Q: What is the target, and where does the binder sit?

A: It is a GNAT family acetyltransferase from Pseudoalteromonas. The site centres on a helix near its N-terminus, where exposed hydrophobic side chains lie beside polar and positively charged ones. Every structure and binding effect here is a model's prediction, with no experiment behind it.

Q: The target sequence is: MNVERLEQIAIPLANKFYQAHNVRGRANKQDEVWVVKNPSIIAACRIQNRVDALFLSTLYVDEKWRGKGIAKQIILAALSQHTQPVFTFAYAHLEAFYQAIHFRCVDTLPEELAYMFKAYRQQGRDIIAMKYQA

The starting design, an 80-residue minibinder, is: SELTFDEELRNIIEAYRKIKEVIRKRNPGLSDAAVKKMADDFFDEFFRWYDKVAEIAKKHGIYLSDEQLMSFFYEMLRKQ

Computed backbone of the complex, before any changes:
């Protein structure tokens, strides 16, 4: 099992993984994309630069590999590369999962993220804003 | 049989080099930056179309393997 940041040229392989699993989000060439391989991609996520903050999103673990700590492993590997604030919009039922890896709920977001959060909430998504506490 | 991640990555890297080579041959005098941009744009558009084709196939219950779509792309480039 190998956790790595993809080179930009490899990003299409993460998007093929997302497509195969009916995940809605797609990585673009400006995104920092992390994967877990065993030996093909079994998990992926991306970090986007959003002006004054980093945004963790599009986390997916292959159904056959869930419940094995893989989501925690990929997130912590990606976060270890950064000193900037990292935020995510967690589905409410995943709050405890993110708290266990040192995210906390926040009331205040950087401007771009606040706009995005409001828009997603207005679409009916049951999400909470969380920030990584290194 | 199924390609490994490393095999597929090597194929994608070679496809990207071939695209740049074709662009240079057909556009002598372009800067390296311009060739890179054109290759990036082509590669991005191809994978957007790949994603769309795969989605359409799923909607209509048509099986279209990843290997079939990627083989078409690699064979097209090999003939250049």

Binder I12, in helix 1, rests against target I9 and L13, and A54, in helix 2, against target Q19. How does I12N with A54F look for binding?

A: Very poor: predicted binding deteriorates sharply, and the mutant has no reliable placement. Polar asparagine may suit that greasy patch badly, though the bulky phenylalanine could also be responsible.

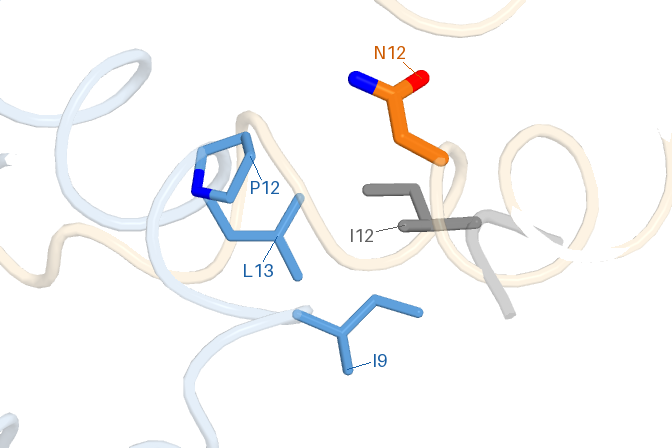
I12N overlaid on the incumbent's pose near target I9, P12 and L13, with the old side chain gray, the new one orange and target residues blue. Throughout, dashed lines are the polar contacts of just the one model drawn; some don't hold up in repeat predictions, and the text doesn't count them.

Q: Binder F5 nestles among target L6, L13, K37 and I41. Evaluate F5S, together with A54D beside target Q19, against the incumbent, the best design so far.

A: It probably underperforms by a wide margin, with no trustworthy pose. Serine cannot fill the ring's space, and aspartate adds a charge, so either edit could hurt.

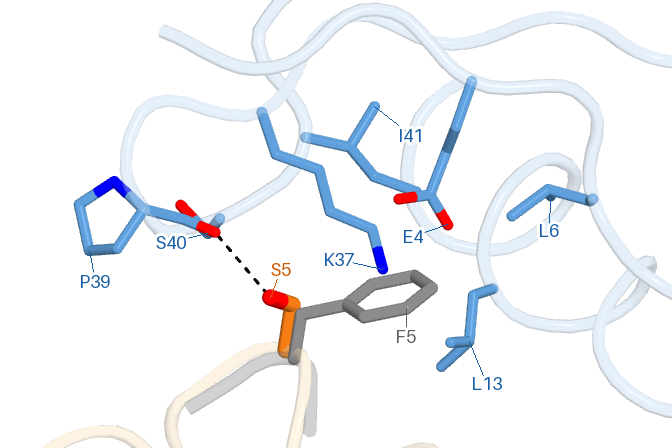
F5S among target L6, L13, K37 and I41.

Q: What is A54E alone likely to do, at that contact with target Q19?

A: Likely diminish binding greatly. The model cannot place this mutant with confidence, which suggests that the position tolerates glutamate's length or charge poorly.

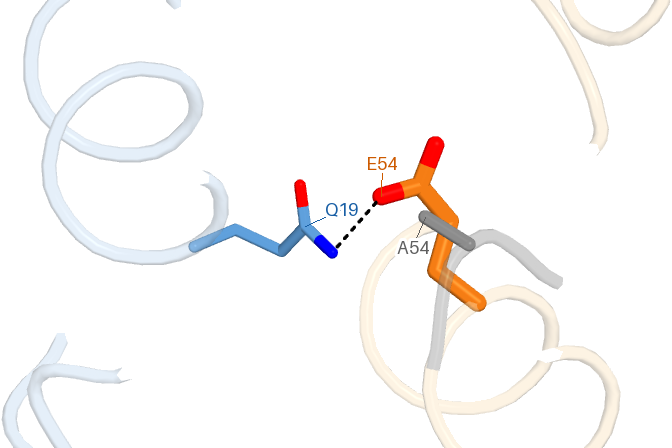
A54E beside target Q19.

Q: Binder D44 forms a salt bridge with target K29. After D44P, plus F5L, I12V and A54R at the contacts already described, does the binder attach better?

A: No, it is predicted to attach far less well, and its position is uncertain. Proline removes the charge and may distort helix 2, while leucine and valine offer less hydrophobic surface, but no edit is isolated.

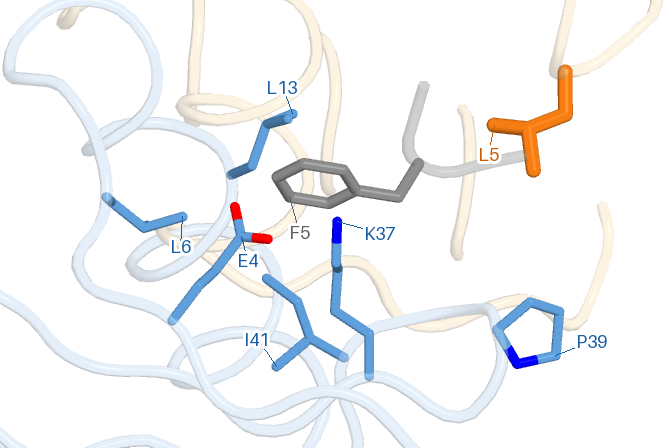
F5L overlaid on the incumbent's pose near target L6, L13, K37 and I41.

Q: Binder K36 grazes target Q8, and binder F47 lies on target P12. Is K36Q with F47M worth it?

A: Probably not; binding is predicted to fall steeply. Binder Q36 makes no lasting contact, while M47 still meets target P12. A flexible methionine may cover proline less well than a flat ring does, though K36Q could contribute.

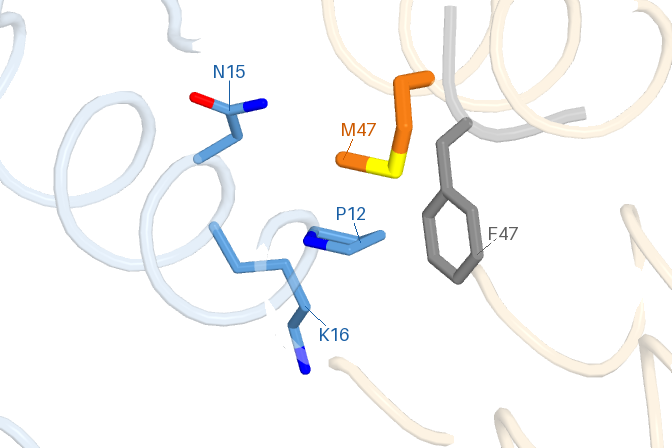
F47M near target P12, N15 and K16.

Q: Binder E8 leans on target L13 and pairs with target K16. How does E8T look with F5N, which replaces the ring between target L6 and I41?

A: Poor; computed binding deteriorates badly, leaving no dependable pose. Both replacements are small and polar, so they plausibly leave target L13 uncovered.

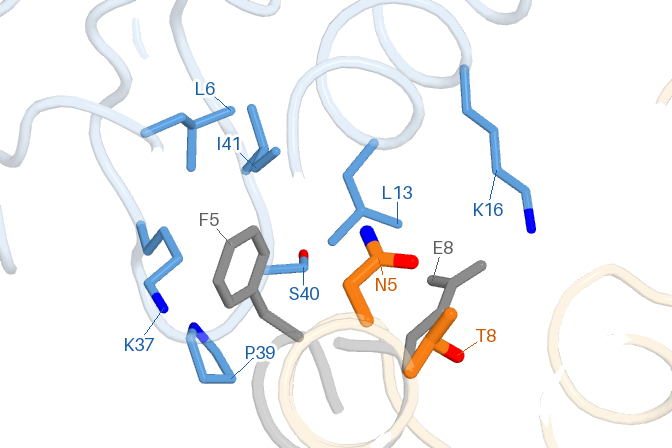
F5N and E8T near target L6, L13, K16 and I41.

Q: Binder D66, in helix 3, also has a salt bridge to target K16. Evaluate D66R against the incumbent.

A: It probably underperforms severely, and no clear binding arrangement emerges. The likely cause is charge reversal, which turns attraction to the lysine into repulsion.

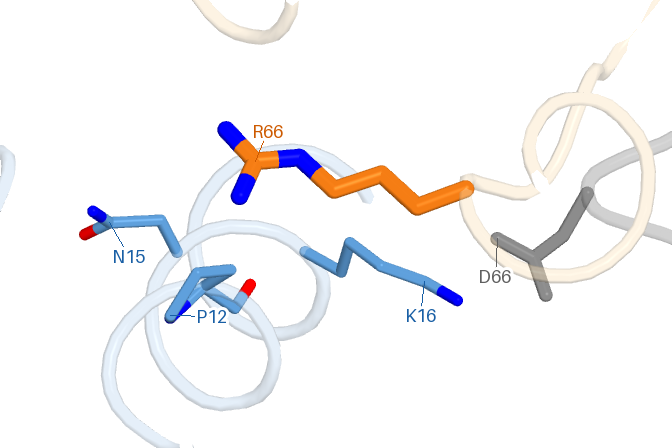
D66R overlaid on the incumbent's pose near target P12, N15 and K16.

Q: What are F5K and F47E likely to do, replacing the rings on target L13 and P12?

A: Likely diminish binding drastically. The pose is unresolved, but burying charges against hydrophobic surface is usually costly, and that could apply at both positions.

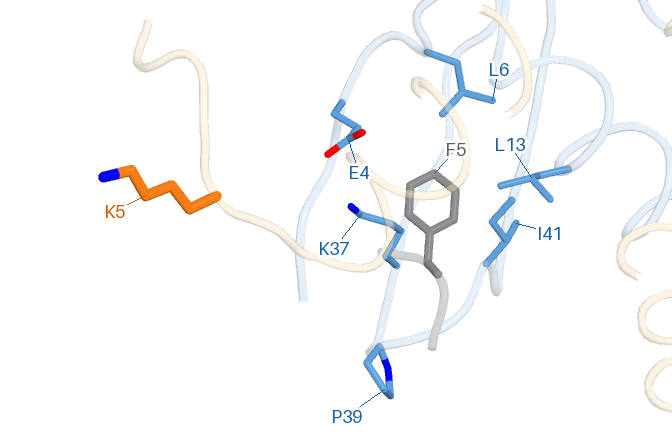
F5K overlaid on the incumbent's pose near target L6, L13, K37 and I41.

Q: Binder D51 makes a salt bridge with target R26. After D51A, does the binder attach better?

A: No, much less well in the prediction, which settles on no firm pose. Alanine presumably gives up the charge pair and is too small to offer anything in return.

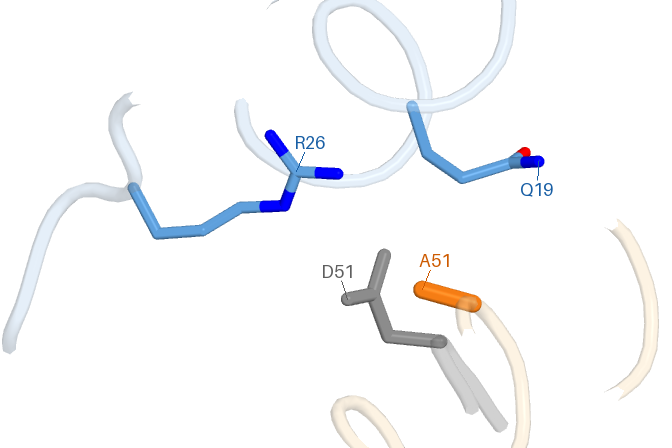
D51A near target Q19 and R26.

Q: Binder K58 hydrogen-bonds to target N22 and the backbone of target Q19. Is K58E worth it, along with F5R and E8Y by target L13 and D44M opposite target K29?

A: Probably not; a large fall in binding is predicted, without a credible pose. The edits remove a hydrophobic anchor and several polar pairings together, so the blame cannot be divided. The starting design remains the incumbent.

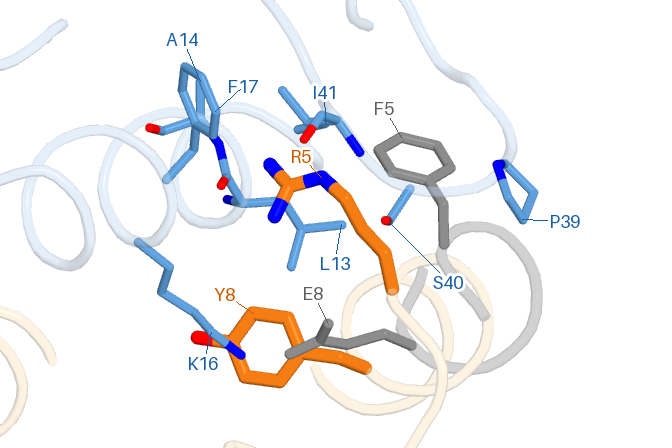
F5R and E8Y overlaid on the incumbent's pose near target L13, K16, P39 and I41.

Q: How does E8Q look, given that the glutamate touches target L13 and bridges to target K16?

A: Promising: predicted binding improves, and this mutant becomes the incumbent. Binder Q8 still lies against target L13 and now hydrogen-bonds to target K16. A neutral amide of similar length may be easier to bury beside leucine, particularly as the lysine has binder D66 for a charged partner.

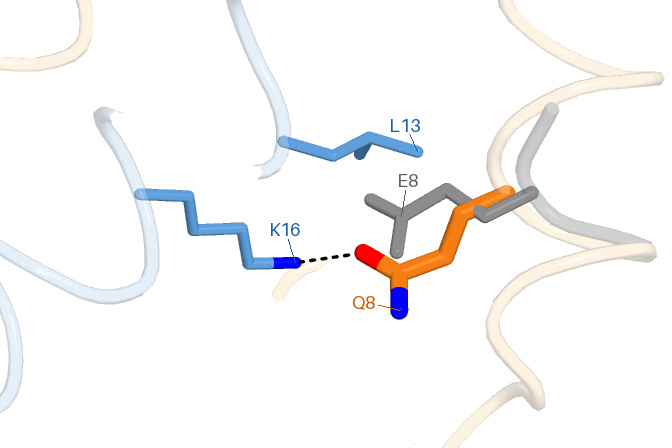
E8Q beside target L13 and K16.

Q: Evaluate T4S, I12L, F47W and D51F together. Binder T4 is a loop residue with no stable contact, I12 meets target I9 and L13, F47 covers target P12, and D51 touches target Q19 while pairing with target R26.

A: The mutant probably outperforms the incumbent, so all four edits carry forward. Binder S4 brushes target P39, L12 keeps the old partners, W47 spans target P12 and K16, and F51 lies across target N15, K16 and Q19. Binder F43 also comes onto target I9, while binder Q8 loses its hydrogen bond and A54 eases away from target Q19. Broader aromatic coverage may repay the lost salt bridge as alanine at 51 could not, though no single edit can take the credit.

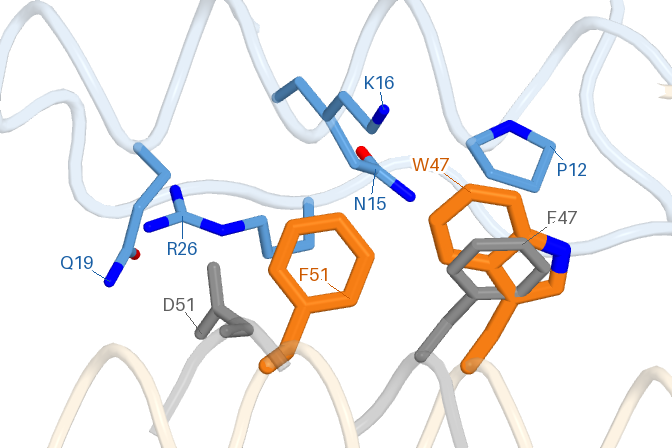
D51F and F47W near target P12, N15, K16, Q19 and R26.

Q: Binder F51 now covers that helix, A54 and E55 skim target Q19, and M70 skims target K16. What are F51Y, A54R, E55A and M70S likely to do?

A: Likely diminish binding. Binder Y51 keeps the packing and adds hydrogen bonds with target Q19 and the backbone of target P12. R54 rests on target Q19, which A55 only brushes. However, S70 has no steady partner, F43 leaves target I9, and W47 leaves target K16. The lost packing may outweigh the new bonds.

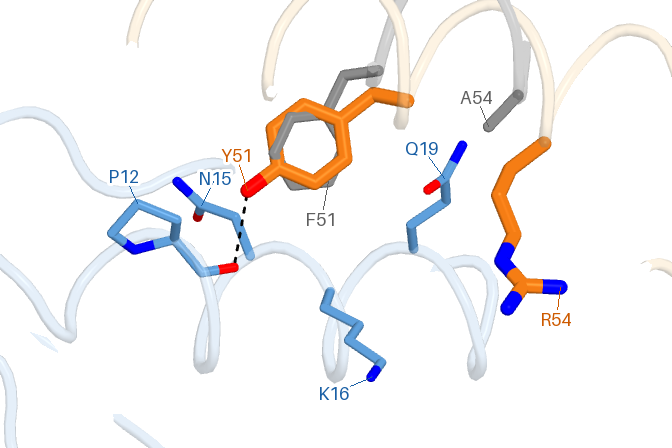
F51Y and A54R near target P12, N15, K16 and Q19.

Q: Binder F43 sits against target I9. After F43Y, does the binder attach better?

A: No, it is predicted to attach about as before, so F43 stays. The tyrosine touches target I9 and P12 and hydrogen-bonds to the former's backbone. Binder Q8 regains its bond to target K16, but binder L12 loses target I9, so the changes may cancel.

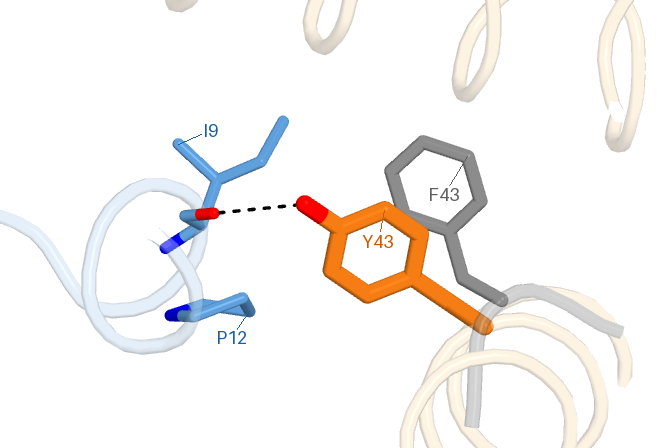
F43Y beside target I9 and P12.

Q: Binder E2, in the opening loop, just reaches target S40, and Q68, in helix 3, has no regular target partner. Is E2N with Q68A worth it?

A: Probably, yes. A gain in binding is predicted, and both edits join the incumbent. Neither new residue holds a target contact, so the effect appears indirect. Binder S4 settles on target P39, and F5 gains target A10 and a backbone-to-backbone hydrogen bond with target P39, although W47 and D66 lose packing against target K16. The binder's N-terminus may be better seated, but which edit matters is unclear.

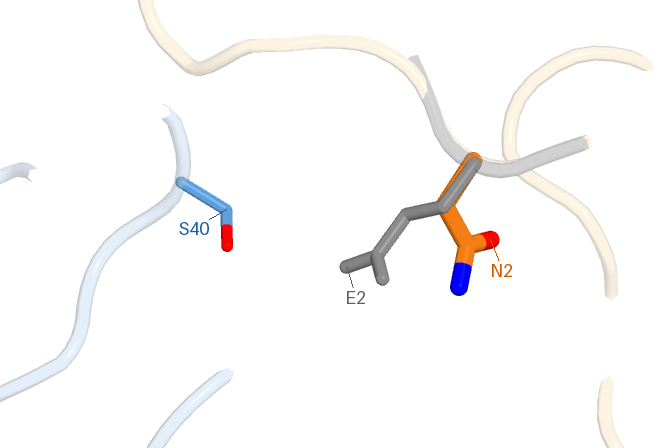
E2N near target S40.

Q: How does A54L look, with the alanine now only glancing off target Q19?

A: Poor; modelled binding deteriorates. Leucine makes the same marginal contact, so the contacts do not explain the loss.

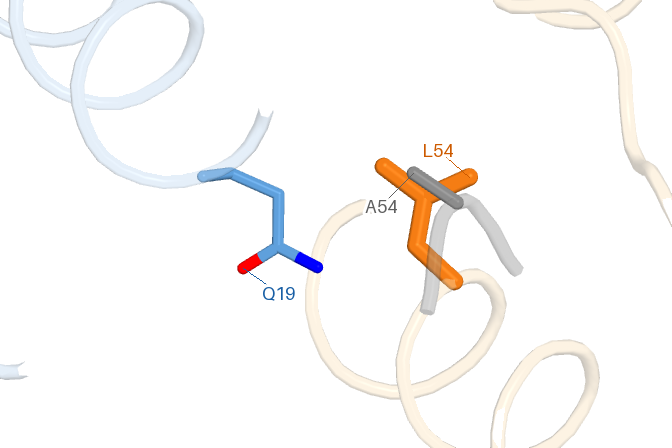
A54L beside target Q19.

Q: Evaluate Q8E, D44N, W47L and F51Y. Binder Q8 touches target L13, D44 pairs with target K29, W47 covers target P12, and F51 spans target N15, K16 and Q19.

A: The mutant probably falls far below the incumbent, and its placement is unreliable. It restores the less favored charge at 8, removes the charge at 44 and loses the ring at 47, any of which could contribute.

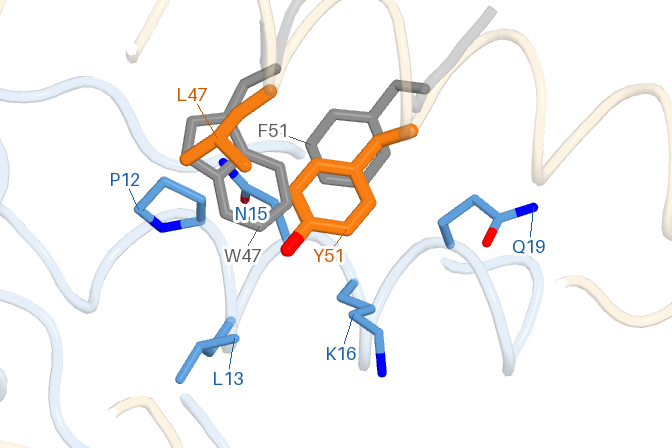
F51Y and W47L overlaid on the incumbent's pose near target P12, N15, K16 and Q19.

Q: What are Q8D and E55K likely to do? Binder Q8 lies on target L13, and E55 lightly contacts target Q19 and R26.

A: Likely diminish binding. Binder D8 still meets target L13 and K55 grazes target Q19, but K58 loses its bond to the backbone of target Q19, and L69 comes off target K16. An acid beside the leucine may again be unfavorable, and target R26 may repel the new lysine.

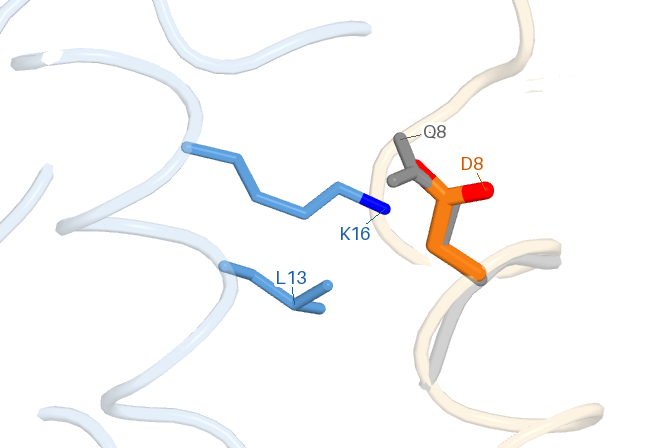
Q8D beside target L13 and K16.

Q: Binder L9 has only faint contact with target I9, A10 and L13, while F43 rests on target I9. Is L9S with F43K worth it?

A: Probably not; binding is predicted to fall a long way, with no convincing pose. Both edits put polar groups by a hydrophobic patch, and they might also loosen the binder's own helix packing.

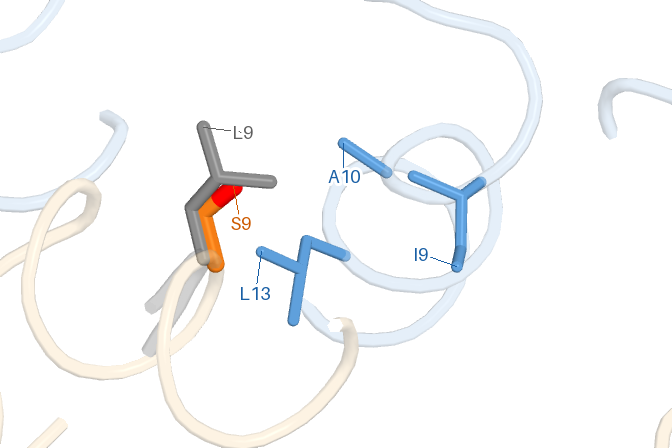
L9S near target I9, A10 and L13.

Q: Which design is best overall?

A: The one carrying E2N, T4S, E8Q, I12L, F47W, D51F and Q68A. It is predicted to bind far better than the start, with a confidently modelled interface.

Its sequence is: SNLSFDEQLRNLIEAYRKIKEVIRKRNPGLSDAAVKKMADDFFDEFWRWYFKVAEIAKKHGIYLSDEALMSFFYEMLRKQ

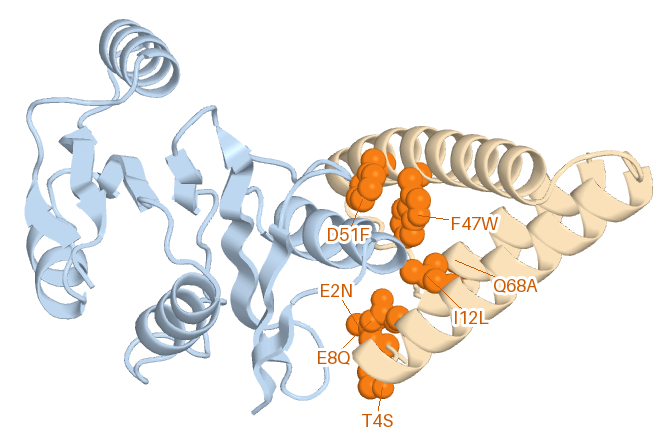
The whole final complex, with the target pale blue, the binder pale orange and side chains that differ from the start as orange spheres.

Q: What does this target want from a binder?

A: The predictions favor hydrophobic cover for its exposed helix. Binder F5 fits among target L6, A10, L13, K37 and I41, while binder L12, Y16 and F43 surround target I9. Aromatic rings are favored at binder 47, over target P12, and at 51, across target N15, K16 and Q19, though W47 and F51 arrive in the same mutant. At binder 8, beside target L13, neutral glutamine does better than glutamate.

Around that core, the favored design pairs binder D6, D44 and D66 with target K37, K29 and K16 respectively, and binder K58 with target Q19 and N22. Of these, only D66 is tested alone.

The predictions argue against a positive charge at binder 66, trimming 51 to alanine, and enlarging A54. Mutants with several edits also caution against losing the rings at 5 and 47 or putting strongly polar residues at 9, 12 and 43. Extra hydrogen bonds bring no predicted gain in the mutants where a new tyrosine supplies them and packing is lost elsewhere.